Reading a minibinder interface against a Peniophora DUF6593 protein

Our target was a DUF6593 domain-containing protein from an unclassified Peniophora, and the sequence used may be just one domain of it. The site was a patch of strands and adjoining loops, with exposed aromatic side chains alongside charged ones.

Here is the target sequence: MRLEVSQPREGTTLIVDEFRTASYTITPVKNAENMSVIMKTGQSGEEVIAKFDFRTLRADRFWLHGKELDISKYLEKKAFSSTRTFMTAHGRTYSWAPAGVSSLVLRNNGGWEIGRSHNASRGIMGKEKHGAYIEIDDYDDLFQDLDELVITFAYIKERERRDRGA

And here is the starting minibinder, 88 residues long: NEELKEELLDAAGEAARELIKERAPGYAYMIEEVSMTEVDNGYLVSMILKVAAKPDDPNYTLWYVDIYFYPDGEEIKKTVTIIKIEKN

The predicted pose of the binder on its target:
Amino acid sequence: MRLEVSQPREGTTLIVDEFRTASYTITPVKNAENMSVIMKTGQSGEEVIAKFDFRTLRADRFWLHGKELDISKYLEKKAFSSTRTFMTAHGRTYSWAPAGVSSLVLRNNGGWEIGRSHNASRGIMGKEKHGAYIEIDDYDDLFQDLDELVITFAYIKERERRDRGA
Amino acid sequence: NEELKEELLDAAGEAARELIKERAPGYAYMIEEVSMTEVDNGYLVSMILKVAAKPDDPNYTLWYVDIYFYPDGEEIKKTVTIIKIEKN
């Protein structure tokens, strides 16, 4: 499955699956520049599925379906490693790890690559033009975890962006 | 230097993904082993991949892959070679 990643307006990220059965918007909170909200729009309507509060000198705050979680325990990063590991509500463990230039690789608990993010390409020098996207391999149980795969991806990318800006 | 070695290991991982998509489309893989050796004119990255129809499948093959990184002017180029493929 392919998820298209775009910025339809400044500060907003849109992630849409290739079948257009669900979409995710990551939007900054008005008058709260450190806060972002993820809204899922699906066949059954709209739902806020996550909220982030990015902080400079303290741990970030994180809410998953309205429940505050400790981000350092939910999306664990070991010392001297850029890999982040999480377990979904369905009990499956995944990791995101950097690969190449700004790409993230999604692996399952066994270490198998099951997805990868791709940066936008302008189609220069014979390369095909494309927008940014995430590939998630089509295995039976992955779609149950799609929300948390998107939420964890969005957090990592925004944390990286803010760390570069600091 | 350590920074170059890390960059080459990342490039080897990307080359492995491209190889699997080309030679075994739709198959899952993981890197079982990786090593890097400095050779006369570059670096040799040797990998053992588990390759299967889906993740965690006990019915996998082992792909022995060498990736040779070498200078060509101011660029670093690579050659990818499948040494062997064997049953689990």

Every structure and every shift in binding came from computation, and none was checked by experiment.

In the starting model, the binder's first helix offered R17 and K21 to the target's acidic residues. Binder Y29, on the first strand, paired its backbone with that of target E113. Binder A28, M30, K50, A52, P55 and D56 gathered around target W112. Each variant was made from the best design so far, which I'll call the incumbent.

We begin with R to L at position 17 and K to G at position 21, together predicted to be strongly unfavorable for binding. Binder R17 had formed salt bridges with target E113 and E135, and binder K21 with E135. The variant could not be placed reliably on the target. Removing two positive charges probably hurt, and glycine can weaken a helix, but the effects could not be separated.

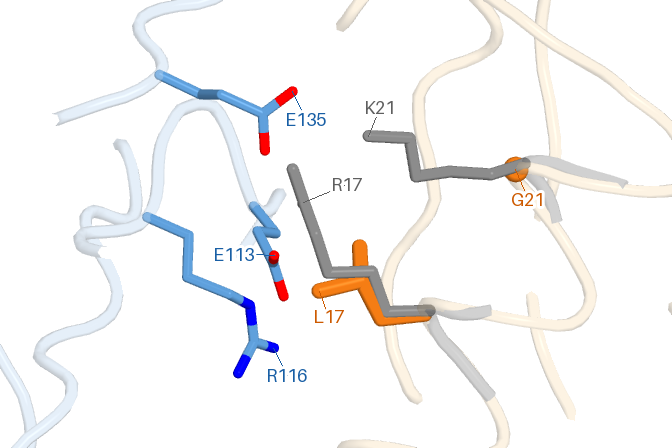
R to L at 17 and K to G at 21 are overlaid on the earlier pose, with old side chains gray, new ones orange, and target E113, R116 and E135 blue. Each close-up shows one of several predicted models, with close polar atoms joined by dashes; the text counts only contacts that most of the models share.

The variant with R to D at position 17 showed far poorer predicted binding. No dependable pose emerged, but a short acid facing target E113 and E135 would presumably have turned attraction into repulsion.

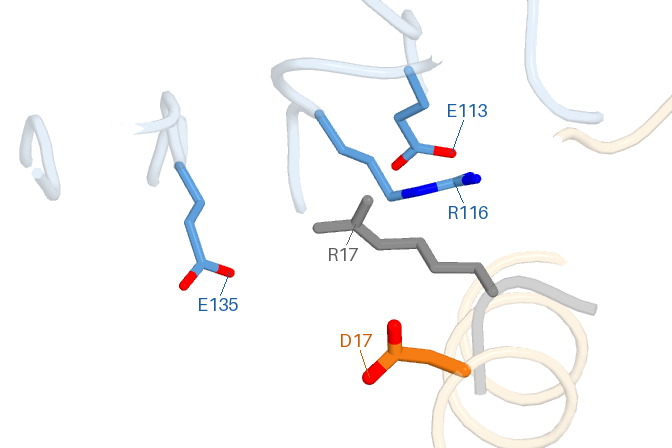
R to D at 17 is shown with target E113, R116 and E135.

Incorporating V for R at position 17 was expected to reduce affinity sharply. Again the placement was uncertain. Valine brought no negative charge, which suggested that losing arginine's reach and polar contacts was costly even without repulsion.

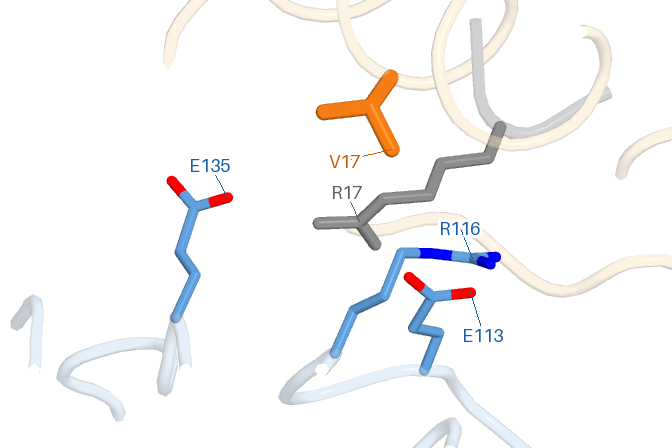
R to V at 17 appears beside target E113, R116 and E135.

The modelled interface after A to V at position 52 was plausibly much less stable. This alanine, on the binder's second strand, had rested against target W112. With no trustworthy pose, I can only infer that a branched side chain lacked room there.

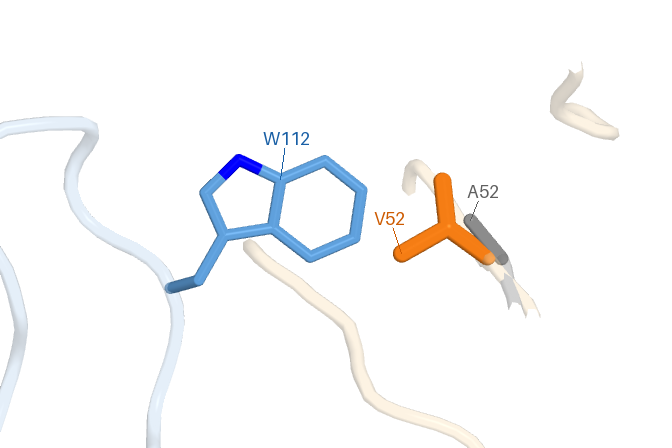
A to V at 52 is overlaid on the earlier pose beside target W112.

Changing P to W at position 55 was computed to be highly unfavorable for binding. The proline had sat in a binder loop against target W112 and Y139, whereas the variant found no convincing pose. Tryptophan may have been too bulky, or the loop may have needed proline's rigidity. The starting design remained the incumbent.

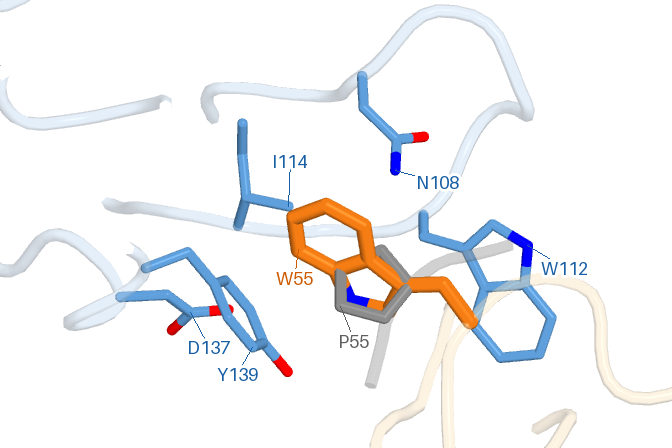
P to W at 55 is drawn with target N108, W112, I114, D137 and Y139.

The variant with Y to H at position 27 and D to G at position 40 showed better predicted binding and became the incumbent. Both positions lay in binder loops. Y27 had only grazed target Y139, while H27 made a backbone hydrogen bond to it, and binder R17 gained packing against target E135. Position 40 had no lasting target contact before or after. That made position 27 the tempting explanation, but neither substitution was tested alone.

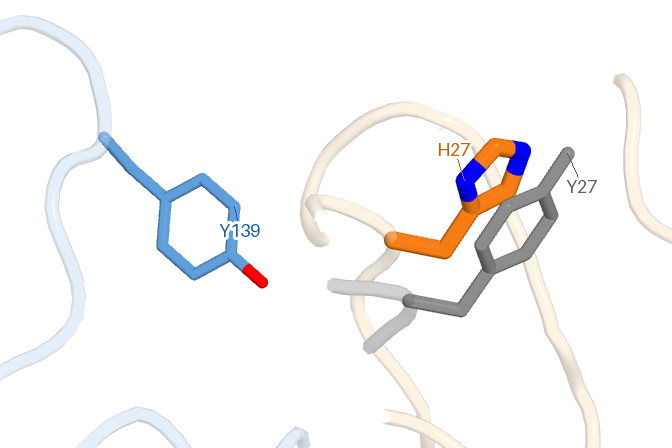
Y to H at 27 is shown with target Y139.

Incorporating H for R at position 17 was predicted to reduce affinity. In the incumbent, this arginine formed salt bridges with target E113, E135 and D137. Histidine instead hydrogen-bonded to target E113 and R116, and binder D10 lost its packing against target A99 and G100. A shorter, mostly neutral side chain apparently could not serve the whole acidic cluster.

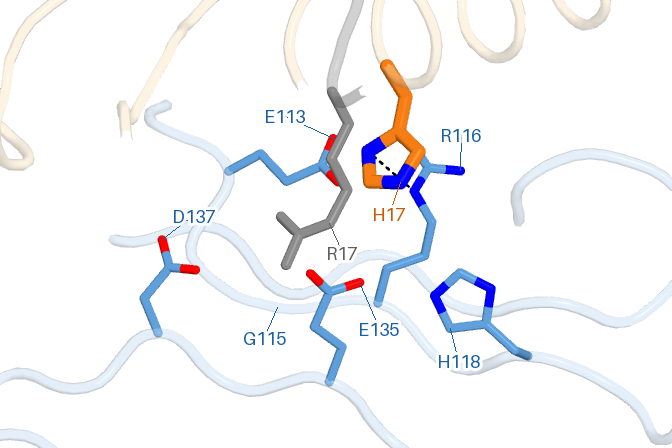
R to H at 17 appears among target E113, R116, E135 and D137.

After K to F at position 54 and D to E at position 57, the modelled interface was plausibly less stable. Both loop positions merely brushed target W112, before and after. Binder H27 lost its backbone hydrogen bond to target Y139, but the local contacts did not explain the decline.

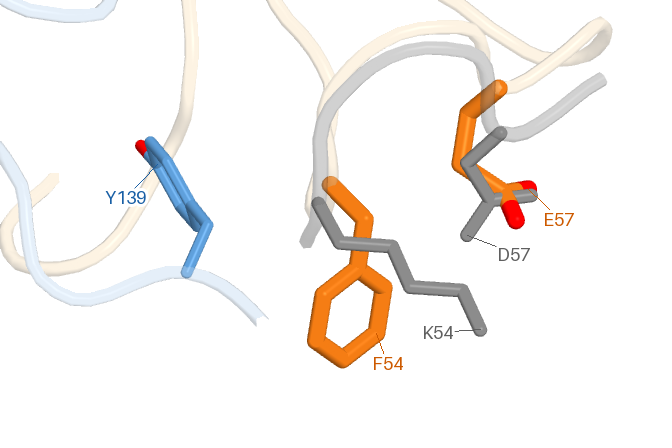
K to F at 54 and D to E at 57 are shown with target Y139.

Combining V to L at position 51 with A to E at position 52 was predicted to be very unfavorable for binding. On the binder's second strand, V51 had skimmed target W112 and A52 had pressed against it. No reliable pose survived. The result fitted the idea of a tight space at 52, although the leucine may have contributed.

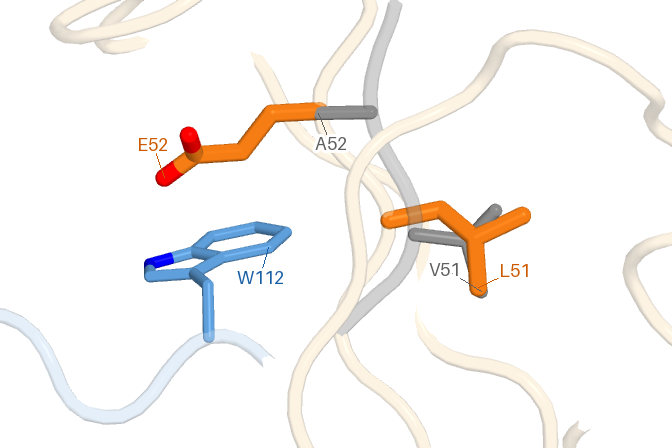
V to L at 51 and A to E at 52 are overlaid on the earlier pose near target W112.

The variant with G to F at position 26 showed poorer computed binding. This loop glycine had lightly touched target Y139, while phenylalanine found no consistent partner. Binder H27 and A28 both lost backbone hydrogen bonds to Y139, so perhaps glycine had allowed a loop shape that phenylalanine could not adopt.

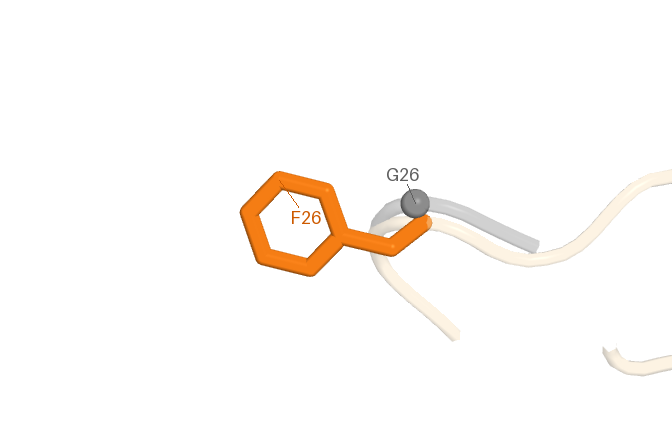
G to F at 26 is shown, with no target residue near enough to draw.

Incorporating F for Y at position 29 was predicted to boost affinity, and it was carried forward. This strand residue kept its backbone pairing and packing with target E113 but gave up its other hydrogen bond to that residue. Binder G13 gained a backbone hydrogen bond to target R116. A hydroxyl must shed water to enter an interface, and this one may not have repaid that cost.

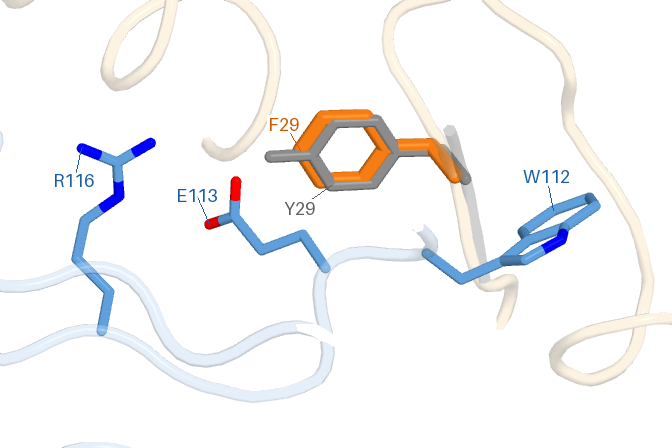
Y to F at 29 is drawn with target W112, E113 and R116.

The modelled interface after K to R at position 54 was plausibly as stable as before, so the incumbent stayed. Both side chains made only glancing contact with target W112 and Y139, and exchanging positive residues at the rim seemingly mattered little.

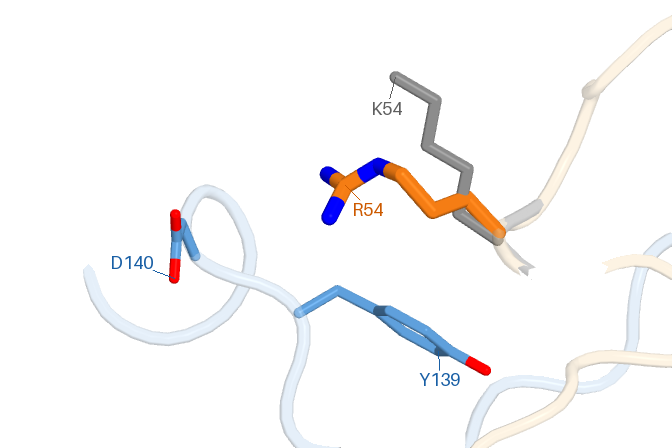
K to R at 54 appears with target Y139 and D140.

Together, D to Q at position 10 and R to W at position 17 were predicted to be roughly neutral for binding, and were not kept. Binder Q10 still lay against target A99 and G100 but lost aspartate's hydrogen bond to the G100 backbone. Binder W17 gave up three salt bridges, yet spread across target residues 113 to 116 and hydrogen-bonded to E135. Binder K21 switched its salt bridge from E135 to D137. Broad packing may have compensated where smaller replacements could not, though the paired substitution left that uncertain.

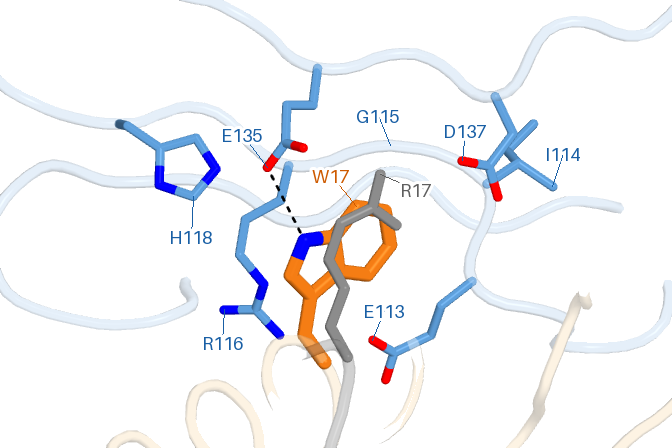
R to W at 17 is shown with target E113, I114, G115, R116 and E135.

The variant with D to L at position 56 showed much poorer predicted binding. This loop aspartate had hydrogen-bonded to target N108 and W112, whereas leucine simply leaned on W112. Binder G13 also lost its bond to target R116. Hydrophobic contact was apparently a poor substitute for polar anchoring here.

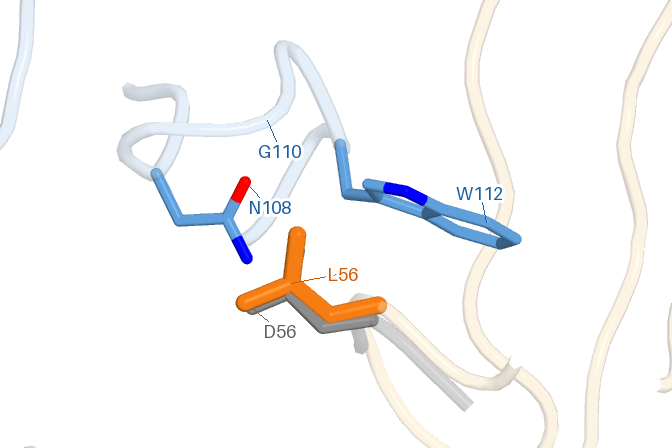
D to L at 56 is drawn with target N108, G110 and W112.

Incorporating K for F at position 29 was not expected to alter affinity appreciably, and phenylalanine stayed. Lysine preserved the backbone pairing with target E113 and added a salt bridge to it, but also approached the positive target R116. Attraction and repulsion may have cancelled, along with gains and losses elsewhere.

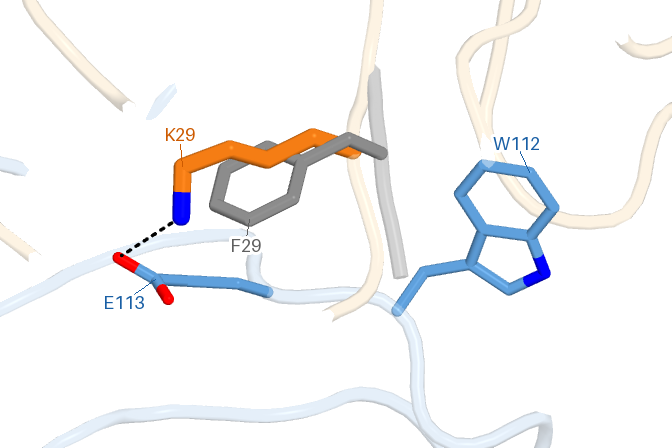
F to K at 29 appears beside target W112 and E113.

The computed interface after A to Y at position 28 was plausibly far less stable. This first-strand alanine had nestled against target W112 and Y139, with a backbone hydrogen bond to the latter. Tyrosine contacted W112 and D137 instead. Binder H27 lost its bond to Y139, and binder R17 its salt bridge to D137, suggesting that the large ring disturbed the surrounding fit.

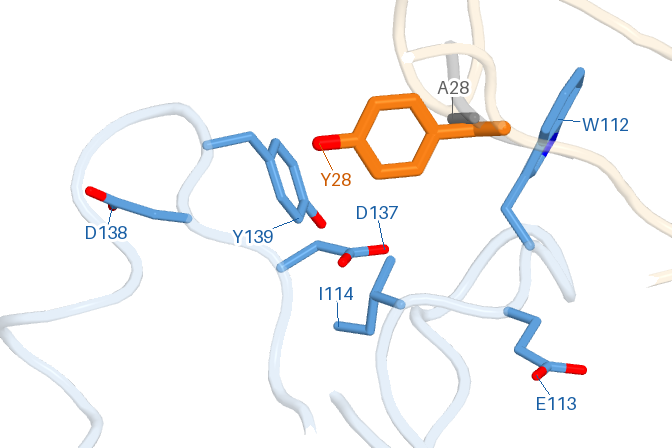
A to Y at 28 is shown among target W112, D137 and Y139.

Changing H to Y at position 27 along with D to N at position 56 was predicted to be unfavorable for binding. Both loop positions kept their hydrogen bonds, 27 to target Y139 and 56 to target N108 and W112, while binder G13 lost its bond to target R116. Histidine or the aspartate's charge might have mattered, but the contacts did not settle it.

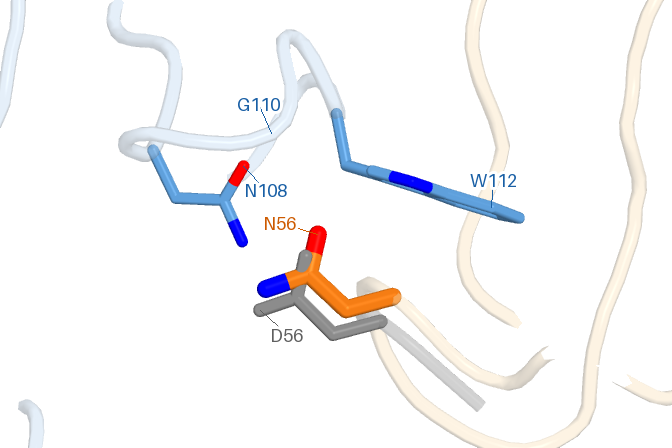
D to N at 56 is drawn with target N108, G110 and W112.

The variant with E to R at position 14 showed better predicted binding and became the incumbent. From the first helix, glutamate had scarcely reached target R116 and H118. Arginine lay against both and hydrogen-bonded to target S103, H118 and the backbone of S117. Binder E3 and E7 also engaged target V101. These gains probably outweighed the lost hydrogen bonds from binder G13 to target R116 and from binder D56 to target W112.

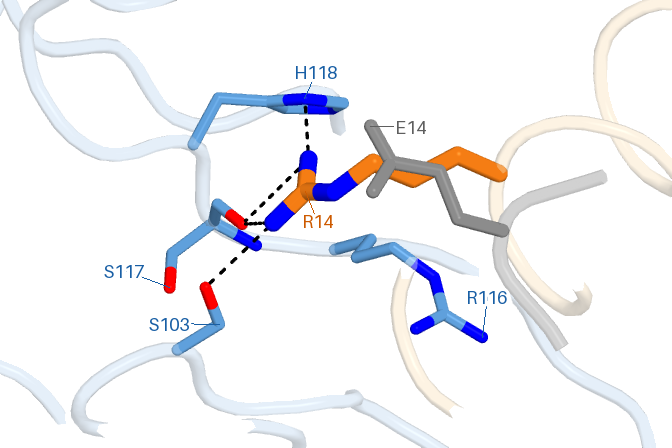
E to R at 14 appears with target S103, R116, S117 and H118.

That design was the best overall, with a confidently modelled interface and far better predicted binding than the start. It carried E to R at 14, Y to H at 27, Y to F at 29 and D to G at 40.

Its sequence was: NEELKEELLDAAGRAARELIKERAPGHAFMIEEVSMTEVGNGYLVSMILKVAAKPDDPNYTLWYVDIYFYPDGEEIKKTVTIIKIEKN

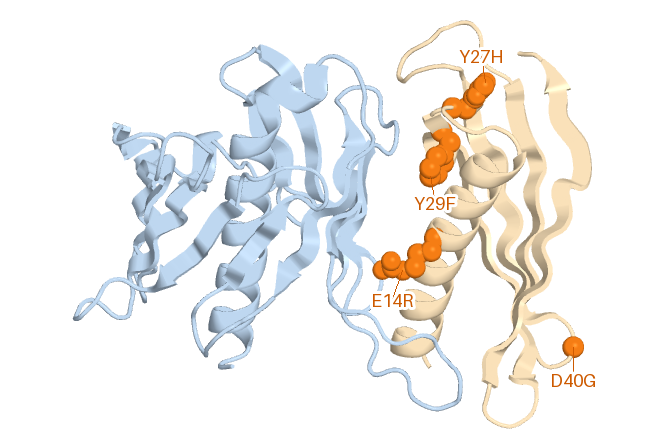
The final complex shows the target in pale blue, the binder in pale orange, and side chains that differ from the start as orange spheres.

So what did this target want? Along the binder's helix, the predictions favored long, positive side chains: arginine at 14 to reach target S103, S117 and H118, and arginine at 17 to meet target E113, E135 and D137, with lysine at 21 alongside. Smaller residues at 17 fared poorly, and tryptophan, tested with another substitution, only held level. At binder position 29, backbone pairing with target E113 was the constant, with phenylalanine favored over tyrosine and lysine about as good as phenylalanine.

Around target W112 and Y139, the predictions favored a compact binder surface, with alanine at 28 and 52, proline at 55 and glycine at 26, plus aspartate at 56 to hydrogen-bond to target N108. Histidine at 27 belonged to the favored design, though its own contribution was never isolated. The things to avoid, according to these models, were extra bulk against the two aromatic residues, a hydrophobic replacement at 56, and a short side chain facing the acidic cluster.